A nanobody against the FKBP-type domain of trigger factor

The target was the FKBP-type PPIase domain of trigger factor from Thioalkalivibrio sulfidiphilus.

Target sequence: GDQVIVDFDGSLDGEAFEGGKGEAMPVELGEGRMLAAFEDQLNGMKPGDEKTIDVPFPEDYPAENLKGKTAQFAIKVREVKEPTLP

Starting nanobody, numbered sequentially along the chain: QVQLQESGGGLVQAGGSLRLSCTASGRISSNYLVGWFRQAPGKEREFVATVIWGGRSTDYADSVKGRFTISRDNAKNTVYLQMNSLKPEDTAVYYCAALSLLSDMRPENVDYWGQGTQVTVSS

Folding the sequences together gives this model.
């Protein structure tokens, strides 16, 4: 799948949390490397698109402040790179 | 590029303690988890403990809760794993690992691995 380069800013109940902000993060769509709720929302987004999404973290997620919670992420797509055929 | 270097492994008797260190070279983003996985002979790598690189929130596997403590020293770019009340079941190679907070927390999704340090707990 495509590679998407994103900025994101996450919050819990309107408050920023540790580790919730990132810039120019590459995401390989379709690889299953990211939480599905986050990765799936990037499908179809174009450069310059912005979206706020809900990301539910699993109950067993290994970050105590996030496990079992739903965070809001403000996403901005910088780039979309199509895969190179073999 | 980030390189992770573990130290502190060794042989210890059951009930004893060890402290592992992991020093990062290069820049790790504040949205990363840094922590420890371990691999016992004949088993897959399993999660042990993490801390958010840009913060203080931690988590532990159920099998080590109350016995292991992860901590971070910002000035030294280092995470520590204090392992107390060690059991023979804790025998494994311990790997320092760094991965994005938003990743699906499986070993194949780890962005950076250390080389591993052997911990052997004798009965």
């Amino acid at each position: 799948g495509d590679q998407v380069i994103v900025d994101f800013d996450g919050s819990l109940d309107g408050e920023a949390f540790e580790g919730g902000k990132g810039e120019a993060m590459p995401v390989e769509l379709g690889e299953g490397r990211m939480l599905a709720a986050f990765e799936d929302q990037l499908n179809g987004m174009k450069p310059g698109d912005e979206k706020t999404i809900d990301v539910p973290f699993p109950e067993d997620y290994p970050a105590e402040n996030l496990k079992g919670k739903t965070a809001q992420f403000a996403i901005k797509v910088r780039e979309v790179k199509e895969p190179t055929l073999p | 590029q980030v390189q992770l270097q573990e130290s502190g492994g060794g042989l210890v008797q059951a009930g004893g303690s060890l402290r592992l260190s992991c020093t990062a070279s290069g820049r790790i983003s504040s949205n990363y988890l840094v922590g420890w996985f371990r691999q016992a002979p004949g088993k897959e790598r399993e999660f042990v403990a993490t801390v958010i690189w840009g913060g203080r929130s931690t988590d532990y596997a159920d099998s080590v809760k109350g016995r292991f403590t992860i901590s971070r020293d910002n000035a030294k770019n280092t995470v520590y794993l204090q392992m107390n009340s060690l059991k023979p079941e804790d025998t494994a190679v311990y790997y320092c690992a760094a991965l994005s907070l938003l990743s699906d927390m499986r070993p194949e999704n780890v962005d950076y691995w250390g080389q591993g340090t052997q911990v052997t707990v004798s009965s």

All structures and binding outcomes described here were predicted by computation, and none was measured.

The first mutant combined Leu101Ile and Asp104Glu in the binder's CDR3. Leu101 had rested against target Gly19 and Leu66 and hydrogen-bonded through its backbone to Tyr61, while Asp104 had made a backbone-to-backbone bond with target Arg33. The pair was favored by the calculation and became the parent, the design on which further edits were made. The old contacts survived, Glu104 added packing against target Leu35, and binder Leu33 met target Tyr61. The longer glutamate may have covered more nonpolar surface, although neither edit was tested alone.

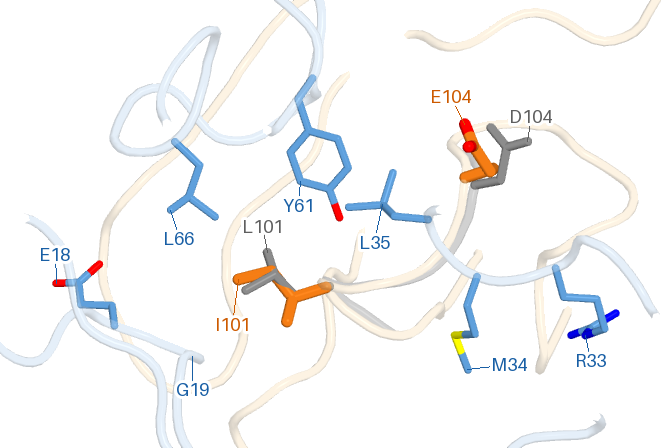
Leu101Ile and Asp104Glu near target Gly19, Arg33, Leu35, Tyr61 and Leu66, with old side chains in gray, new ones in orange and target residues in blue. These views use one predicted model apiece and draw its polar contacts as dashes; the text follows the consensus of the predictions, so the two can differ.

Leu102Phe altered a CDR3 residue that sat among target Phe8, Phe38 and Phe73 and shared a backbone hydrogen bond with Leu35. Computed binding went down, and the parent was kept. The mutant could not be placed on the target reliably, which suggested that this aromatic pocket suited a compact, branched side chain better than a rigid ring.

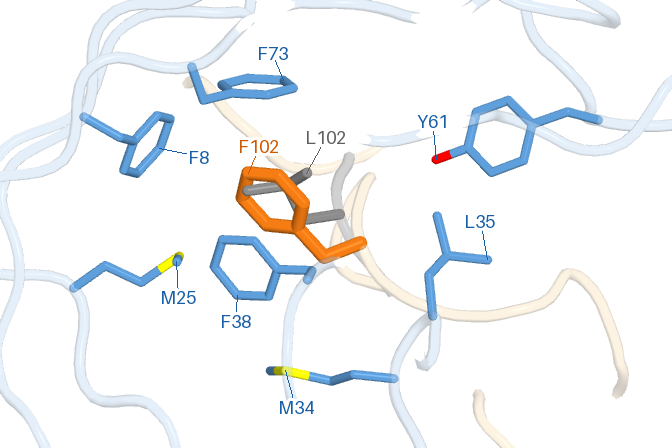
Leu102Phe with target Phe8, Leu35, Phe38 and Phe73.

In CDR2, Thr50Leu removed a hydroxyl that had bonded to the backbone of target Pro62. The edit was predicted to be tolerated, but was not adopted. Leucine lay against the proline instead, and that nonpolar contact perhaps offset the lost bond.

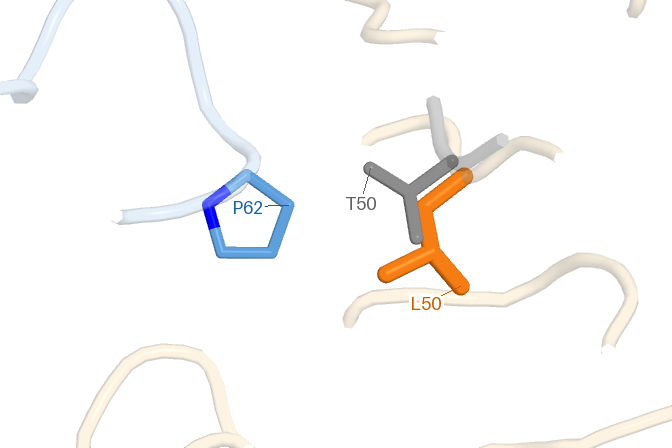
Thr50Leu beside target Pro62.

Ser57Asn and Thr58Val were made together in CDR2. Ser57 had hydrogen-bonded to target Asn65 and, through its backbone, to Glu18, and Thr58 had paired its backbone with that of target Glu64. Computed binding hardly moved, and the parent stood. Asn57 kept the Glu18 bond but merely leaned on Asn65, while Val58 only grazed Glu64, so the lost bonds seemed to matter little.

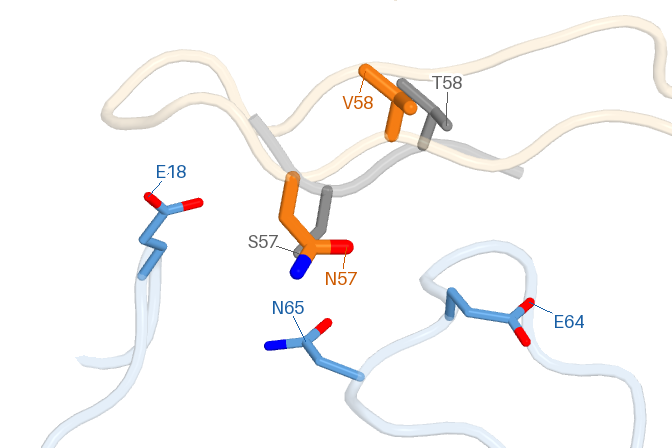
Ser57Asn and Thr58Val with target Glu18, Glu64 and Asn65.

Another mutant joined Ile101Leu to Leu102Phe, changing both the residue against target Gly19 and Leu66 and its neighbor in the aromatic pocket. It was predicted to be severely damaging and was discarded. No dependable bound arrangement emerged. Leu101 had been accommodated in the starting design, so the ring at 102 was the likelier cause, with the loss of isoleucine possibly compounding it.

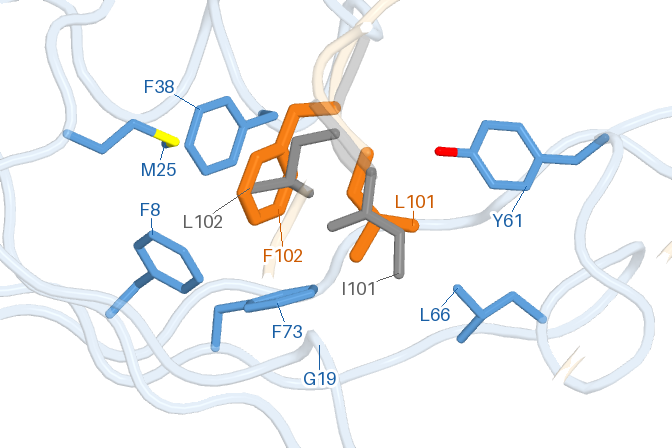
Ile101Leu and Leu102Phe among target Phe8, Gly19, Phe38, Leu66 and Phe73.

Ser57His replaced the serine bonded to target Glu18 and Asn65. The calculation was indifferent, leaving the parent in place. Histidine rested on Asn65 but made neither bond, and binder Thr58 lost its link to target Glu64. This edge of the interface apparently had room for a ring.

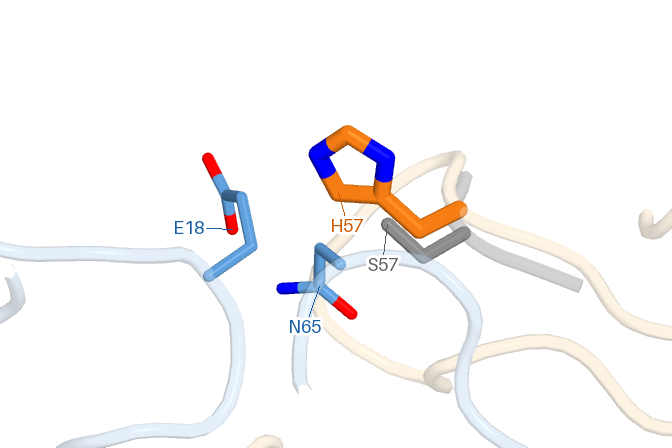
Ser57His near target Glu18 and Asn65.

Ser57Ala stripped the same serine of the hydroxyl that reached target Asn65. It was predicted to be neutral and was not retained. Alanine preserved the backbone bond to Glu18 and still touched Asn65, further evidence that the hydroxyl was dispensable.

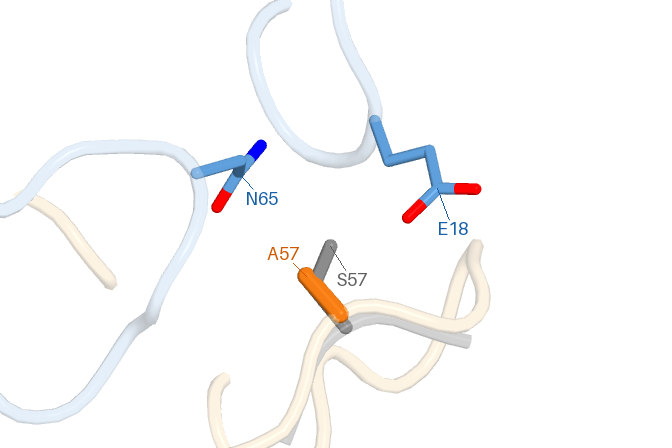
Ser57Ala near target Glu18 and Asn65.

Ser103Trp was paired with Arg106Ser in CDR3. The backbone of Ser103 had bonded to target Tyr61, and Arg106 to the backbone of target Gly32. The modelled interface neither improved nor deteriorated, so the parent remained. Tryptophan spread over target Met25, Arg33 and Met34 without the Tyr61 bond, and Ser106 made no lasting contact. New packing may have balanced the lost polar interactions.

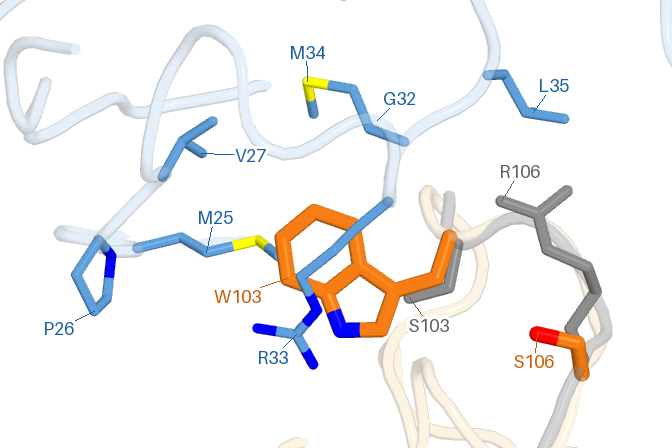
Ser103Trp and Arg106Ser with target Met25, Gly32, Arg33 and Met34.

Ile101Tyr put a phenol in place of the side chain lodged against target Gly19 and Leu66. The calculation strongly disfavored it, and isoleucine stayed. The complex had no well-defined geometry, plausibly because tyrosine was too long and rigid for the space.

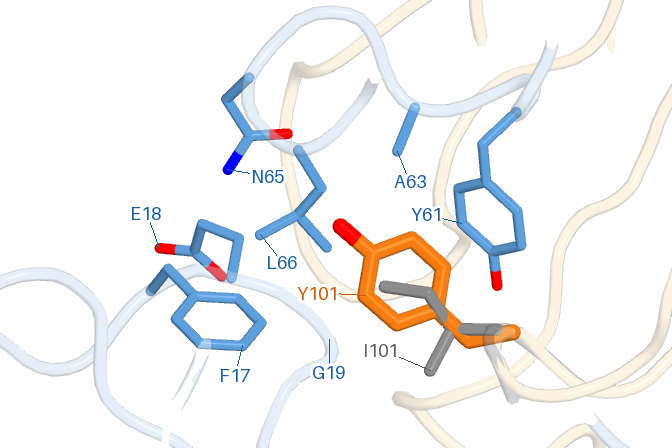
Ile101Tyr with target Gly19, Tyr61 and Leu66.

Asn31Asp in CDR1 came with Ser100Asn in CDR3. Asn31 had lain against target Phe8 and Gly19, whereas Ser100 had only brushed target Met25 and Tyr61. The combination was predicted to strengthen binding and became the parent. Asp31 contacted Phe8 and Gly22, and Asn100 settled onto Met25. A closer fit beside the pocket was a possible explanation, but the contributions could not be separated.

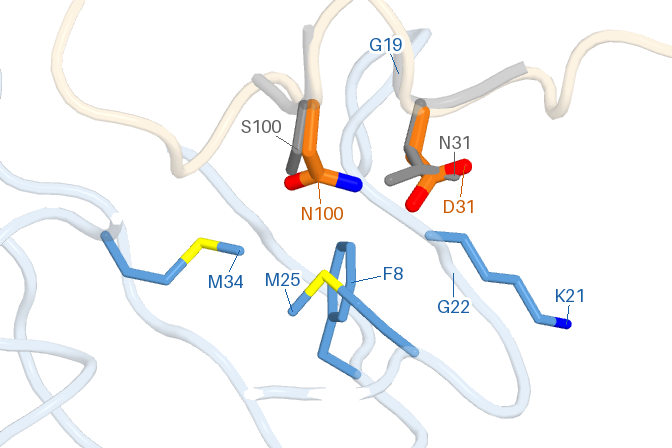
Asn31Asp and Ser100Asn with target Phe8, Gly19, Gly22 and Met25.

Met105Pro changed a CDR3 residue in contact with target Pro62. The modelled interface improved, and the edit was carried forward. Proline packed against both Tyr61 and Pro62 of the target, and binder Ile101 now reached target Phe8. Proline rings sit well against aromatic ones, and the restricted backbone may also have steadied the loop.

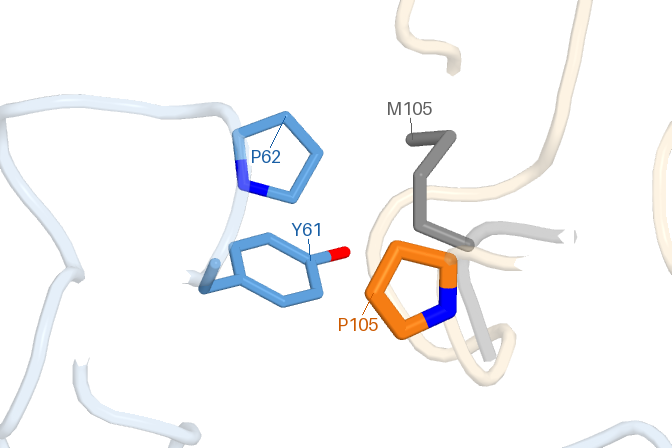
Met105Pro against target Tyr61 and Pro62.

Gly55His in CDR2 was combined with Ile101Phe. Gly55 had scarcely met target Glu18, while Ile101 had fitted among target Phe8, Gly19, Tyr61 and Leu66. Computed binding fell sharply, and the mutant was dropped. His55 lay on Glu18, and Phe101 extended to target Phe17, Gly20, Phe57 and Phe73 but gave up packing on Gly19 and Tyr61. Binder Asp31, Leu33 and Asp59 also lost contacts. Given the tyrosine result, the ring probably disturbed the seating of the binder, though His55 could have contributed.

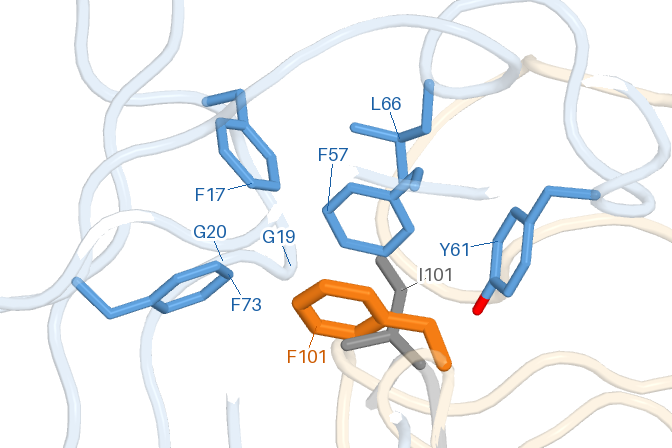
Ile101Phe among target Phe17, Gly20, Phe57, Tyr61, Leu66 and Phe73.

Arg56Ser shortened a CDR2 residue that had no persistent target contact in this parent. It was predicted to be tolerated and went no further. Serine just skimmed target Glu18, and the arginine's charge appeared to have contributed little.

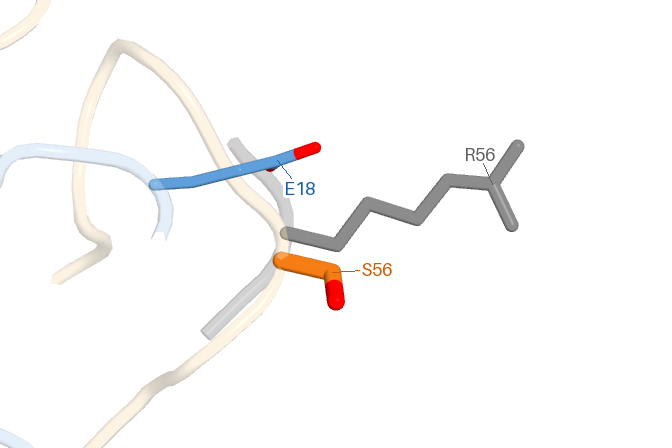
Arg56Ser near target Glu18.

Ser57Asn was then made alone, where the serine had bonded to both the backbone and side chain of target Asn65. Computed binding stayed level, as did the choice of parent. Asparagine still touched Asn65 but bonded to target Glu18 instead, seemingly an even exchange.

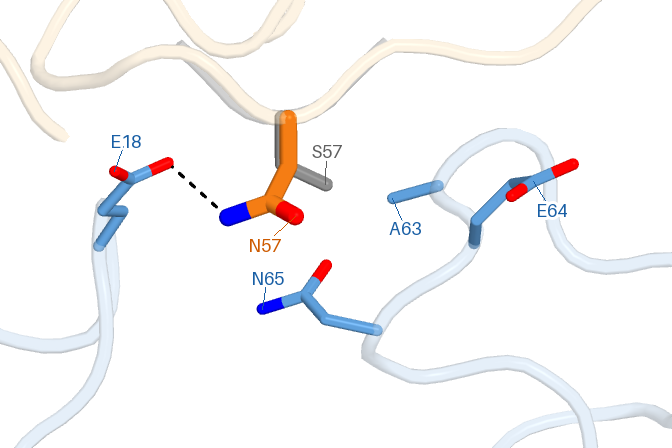
Ser57Asn with target Glu18 and Asn65.

Asp31Thr and Glu104Ser were introduced together. Asp31 had contacted target Phe8 and Gly22, and Glu104 had lain along target Arg33 and Leu35. The pair was predicted to weaken binding and was set aside. Thr31 kept only Phe8, while Ser104 retained the backbone bond to Arg33 and gained a bond to the backbone of target Met34, but lost its packing. Binder Asn100 also left target Met25. The new bond apparently could not repay the lost surface contact, though either edit might have been responsible.

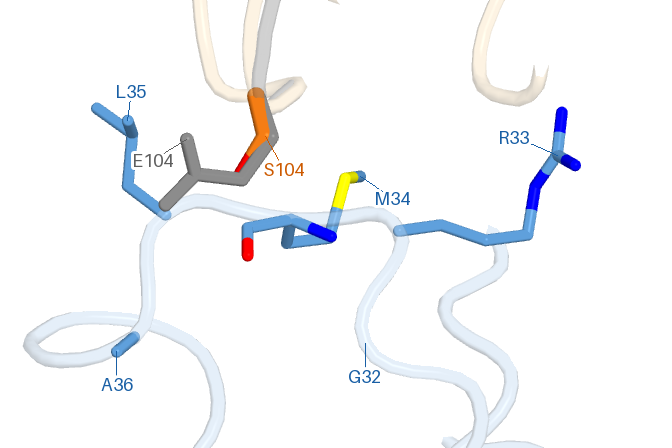
Glu104Ser beside target Arg33, Met34 and Leu35.

Asn109Lys edited a CDR3 residue that packed against target Arg33 and bonded to it through the backbone. It was predicted to be advantageous and entered the parent. Lysine kept both interactions, lay across target Gly32 and hydrogen-bonded to the backbone of Glu31. Its reach probably helped, and a positive charge may have suited this acidic target.

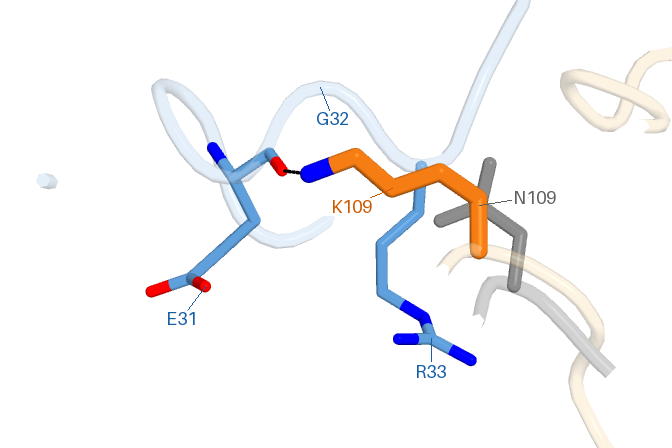
Asn109Lys with target Glu31, Gly32 and Arg33.

Ser103Gly removed the side chain from a residue whose backbone bonded to target Tyr61. Computed binding went up, giving a new parent. That bond persisted and binder Asn100 gained target Met34, but Glu104 and Lys109 lost some packing and binder Asp111 lost a salt bridge to target Arg33. The contacts did not explain the gain. Since tryptophan had been accommodated here, backbone freedom seemed a likelier reason than relief of crowding.

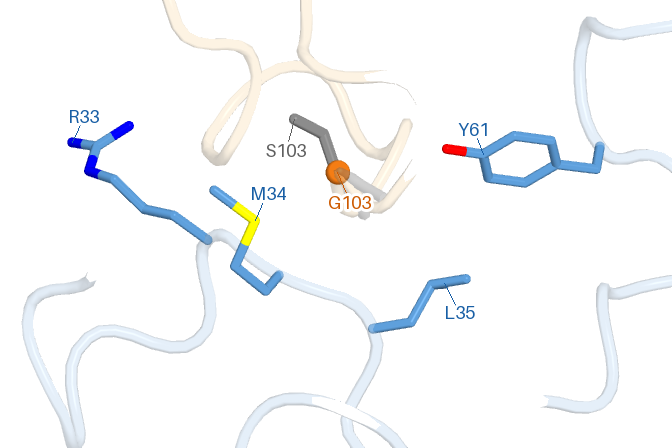
Ser103Gly with target Arg33, Met34, Leu35 and Tyr61.

Ser30Asn in CDR1 accompanied Ser57Asn. Ser30 had been in marginal contact with target Gly19 and Lys21, and Ser57 now bonded to target Glu18 through both backbone and side chain. The calculation showed no real preference, and the parent was retained. Asn30 remained peripheral and Asn57 reproduced the serine's bonds, so little had changed.

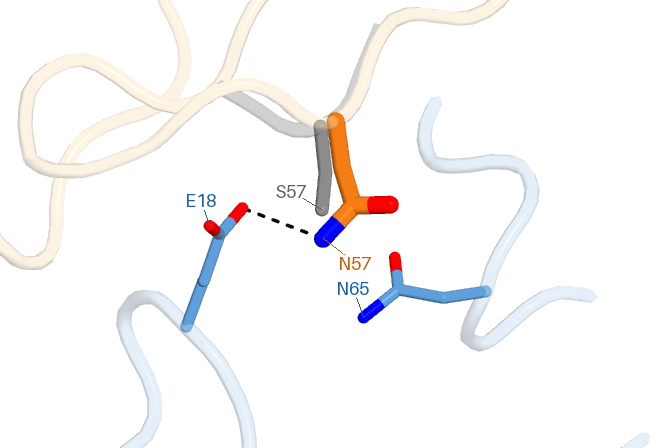
Ser57Asn near target Glu18 and Asn65.

Ser30Asn was also paired with Arg56Ser, replacing the serine near target Gly19 and an arginine whose backbone now bonded to target Glu18. The mutant was predicted to be neutral and was not taken up. Asn30 again only grazed Gly19, while Ser56 kept the backbone bond and added a side-chain bond to Glu18, perhaps too exposed to water to be worth much.

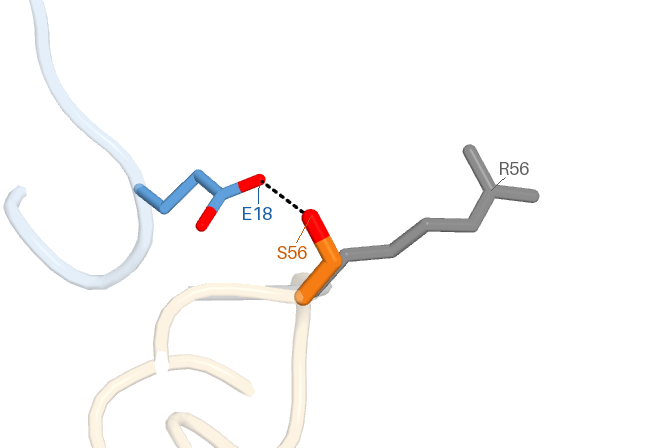
Arg56Ser beside target Glu18.

The best design thus carried Asn31Asp, Ser100Asn, Leu101Ile, Ser103Gly, Asp104Glu, Met105Pro and Asn109Lys. The calculation favored it by a wide margin over the starting nanobody and modelled its interface with confidence.

Its sequence was: QVQLQESGGGLVQAGGSLRLSCTASGRISSDYLVGWFRQAPGKEREFVATVIWGGRSTDYADSVKGRFTISRDNAKNTVYLQMNSLKPEDTAVYYCAALNILGEPRPEKVDYWGQGTQVTVSS

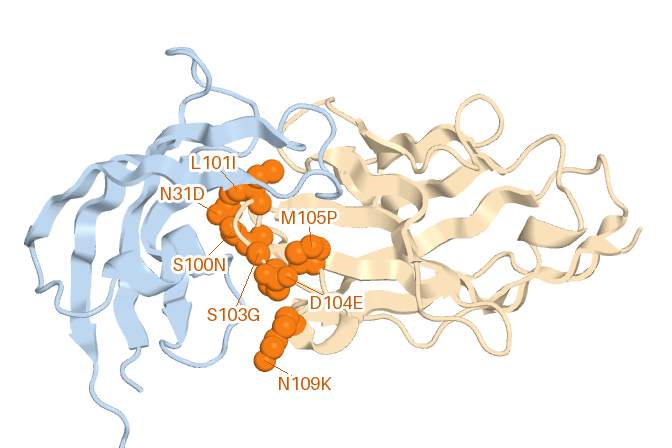
The whole final complex, with the target in pale blue, the binder in pale orange and side chains that differ from the start as orange spheres.

The predictions favored a binder anchored by aliphatic side chains in CDR3, with Leu102 among target Phe8, Phe38, Val55 and Phe73, and Ile101 against target Phe8 and Leu66. Every mutant with an aromatic ring at either position was disfavored. Around this core they favored backbone hydrogen bonds to target Arg33, Leu35 and Tyr61, a flexible glycine at binder position 103, a proline at 105 against target Tyr61 and Pro62, and a long lysine at 109 reaching target Glu31. Asp31, Asn100 and Glu104 in the binder were supported only as members of pairs, and replacing Asp31 and Glu104 together with threonine and serine was predicted to be costly. Binder positions 30, 50 and 56 to 58 accepted the substitutions tried without computed gain, so the predictions rewarded a close fit in and around the pocket more than rearranged hydrogen bonds near target Glu18 and Asn65.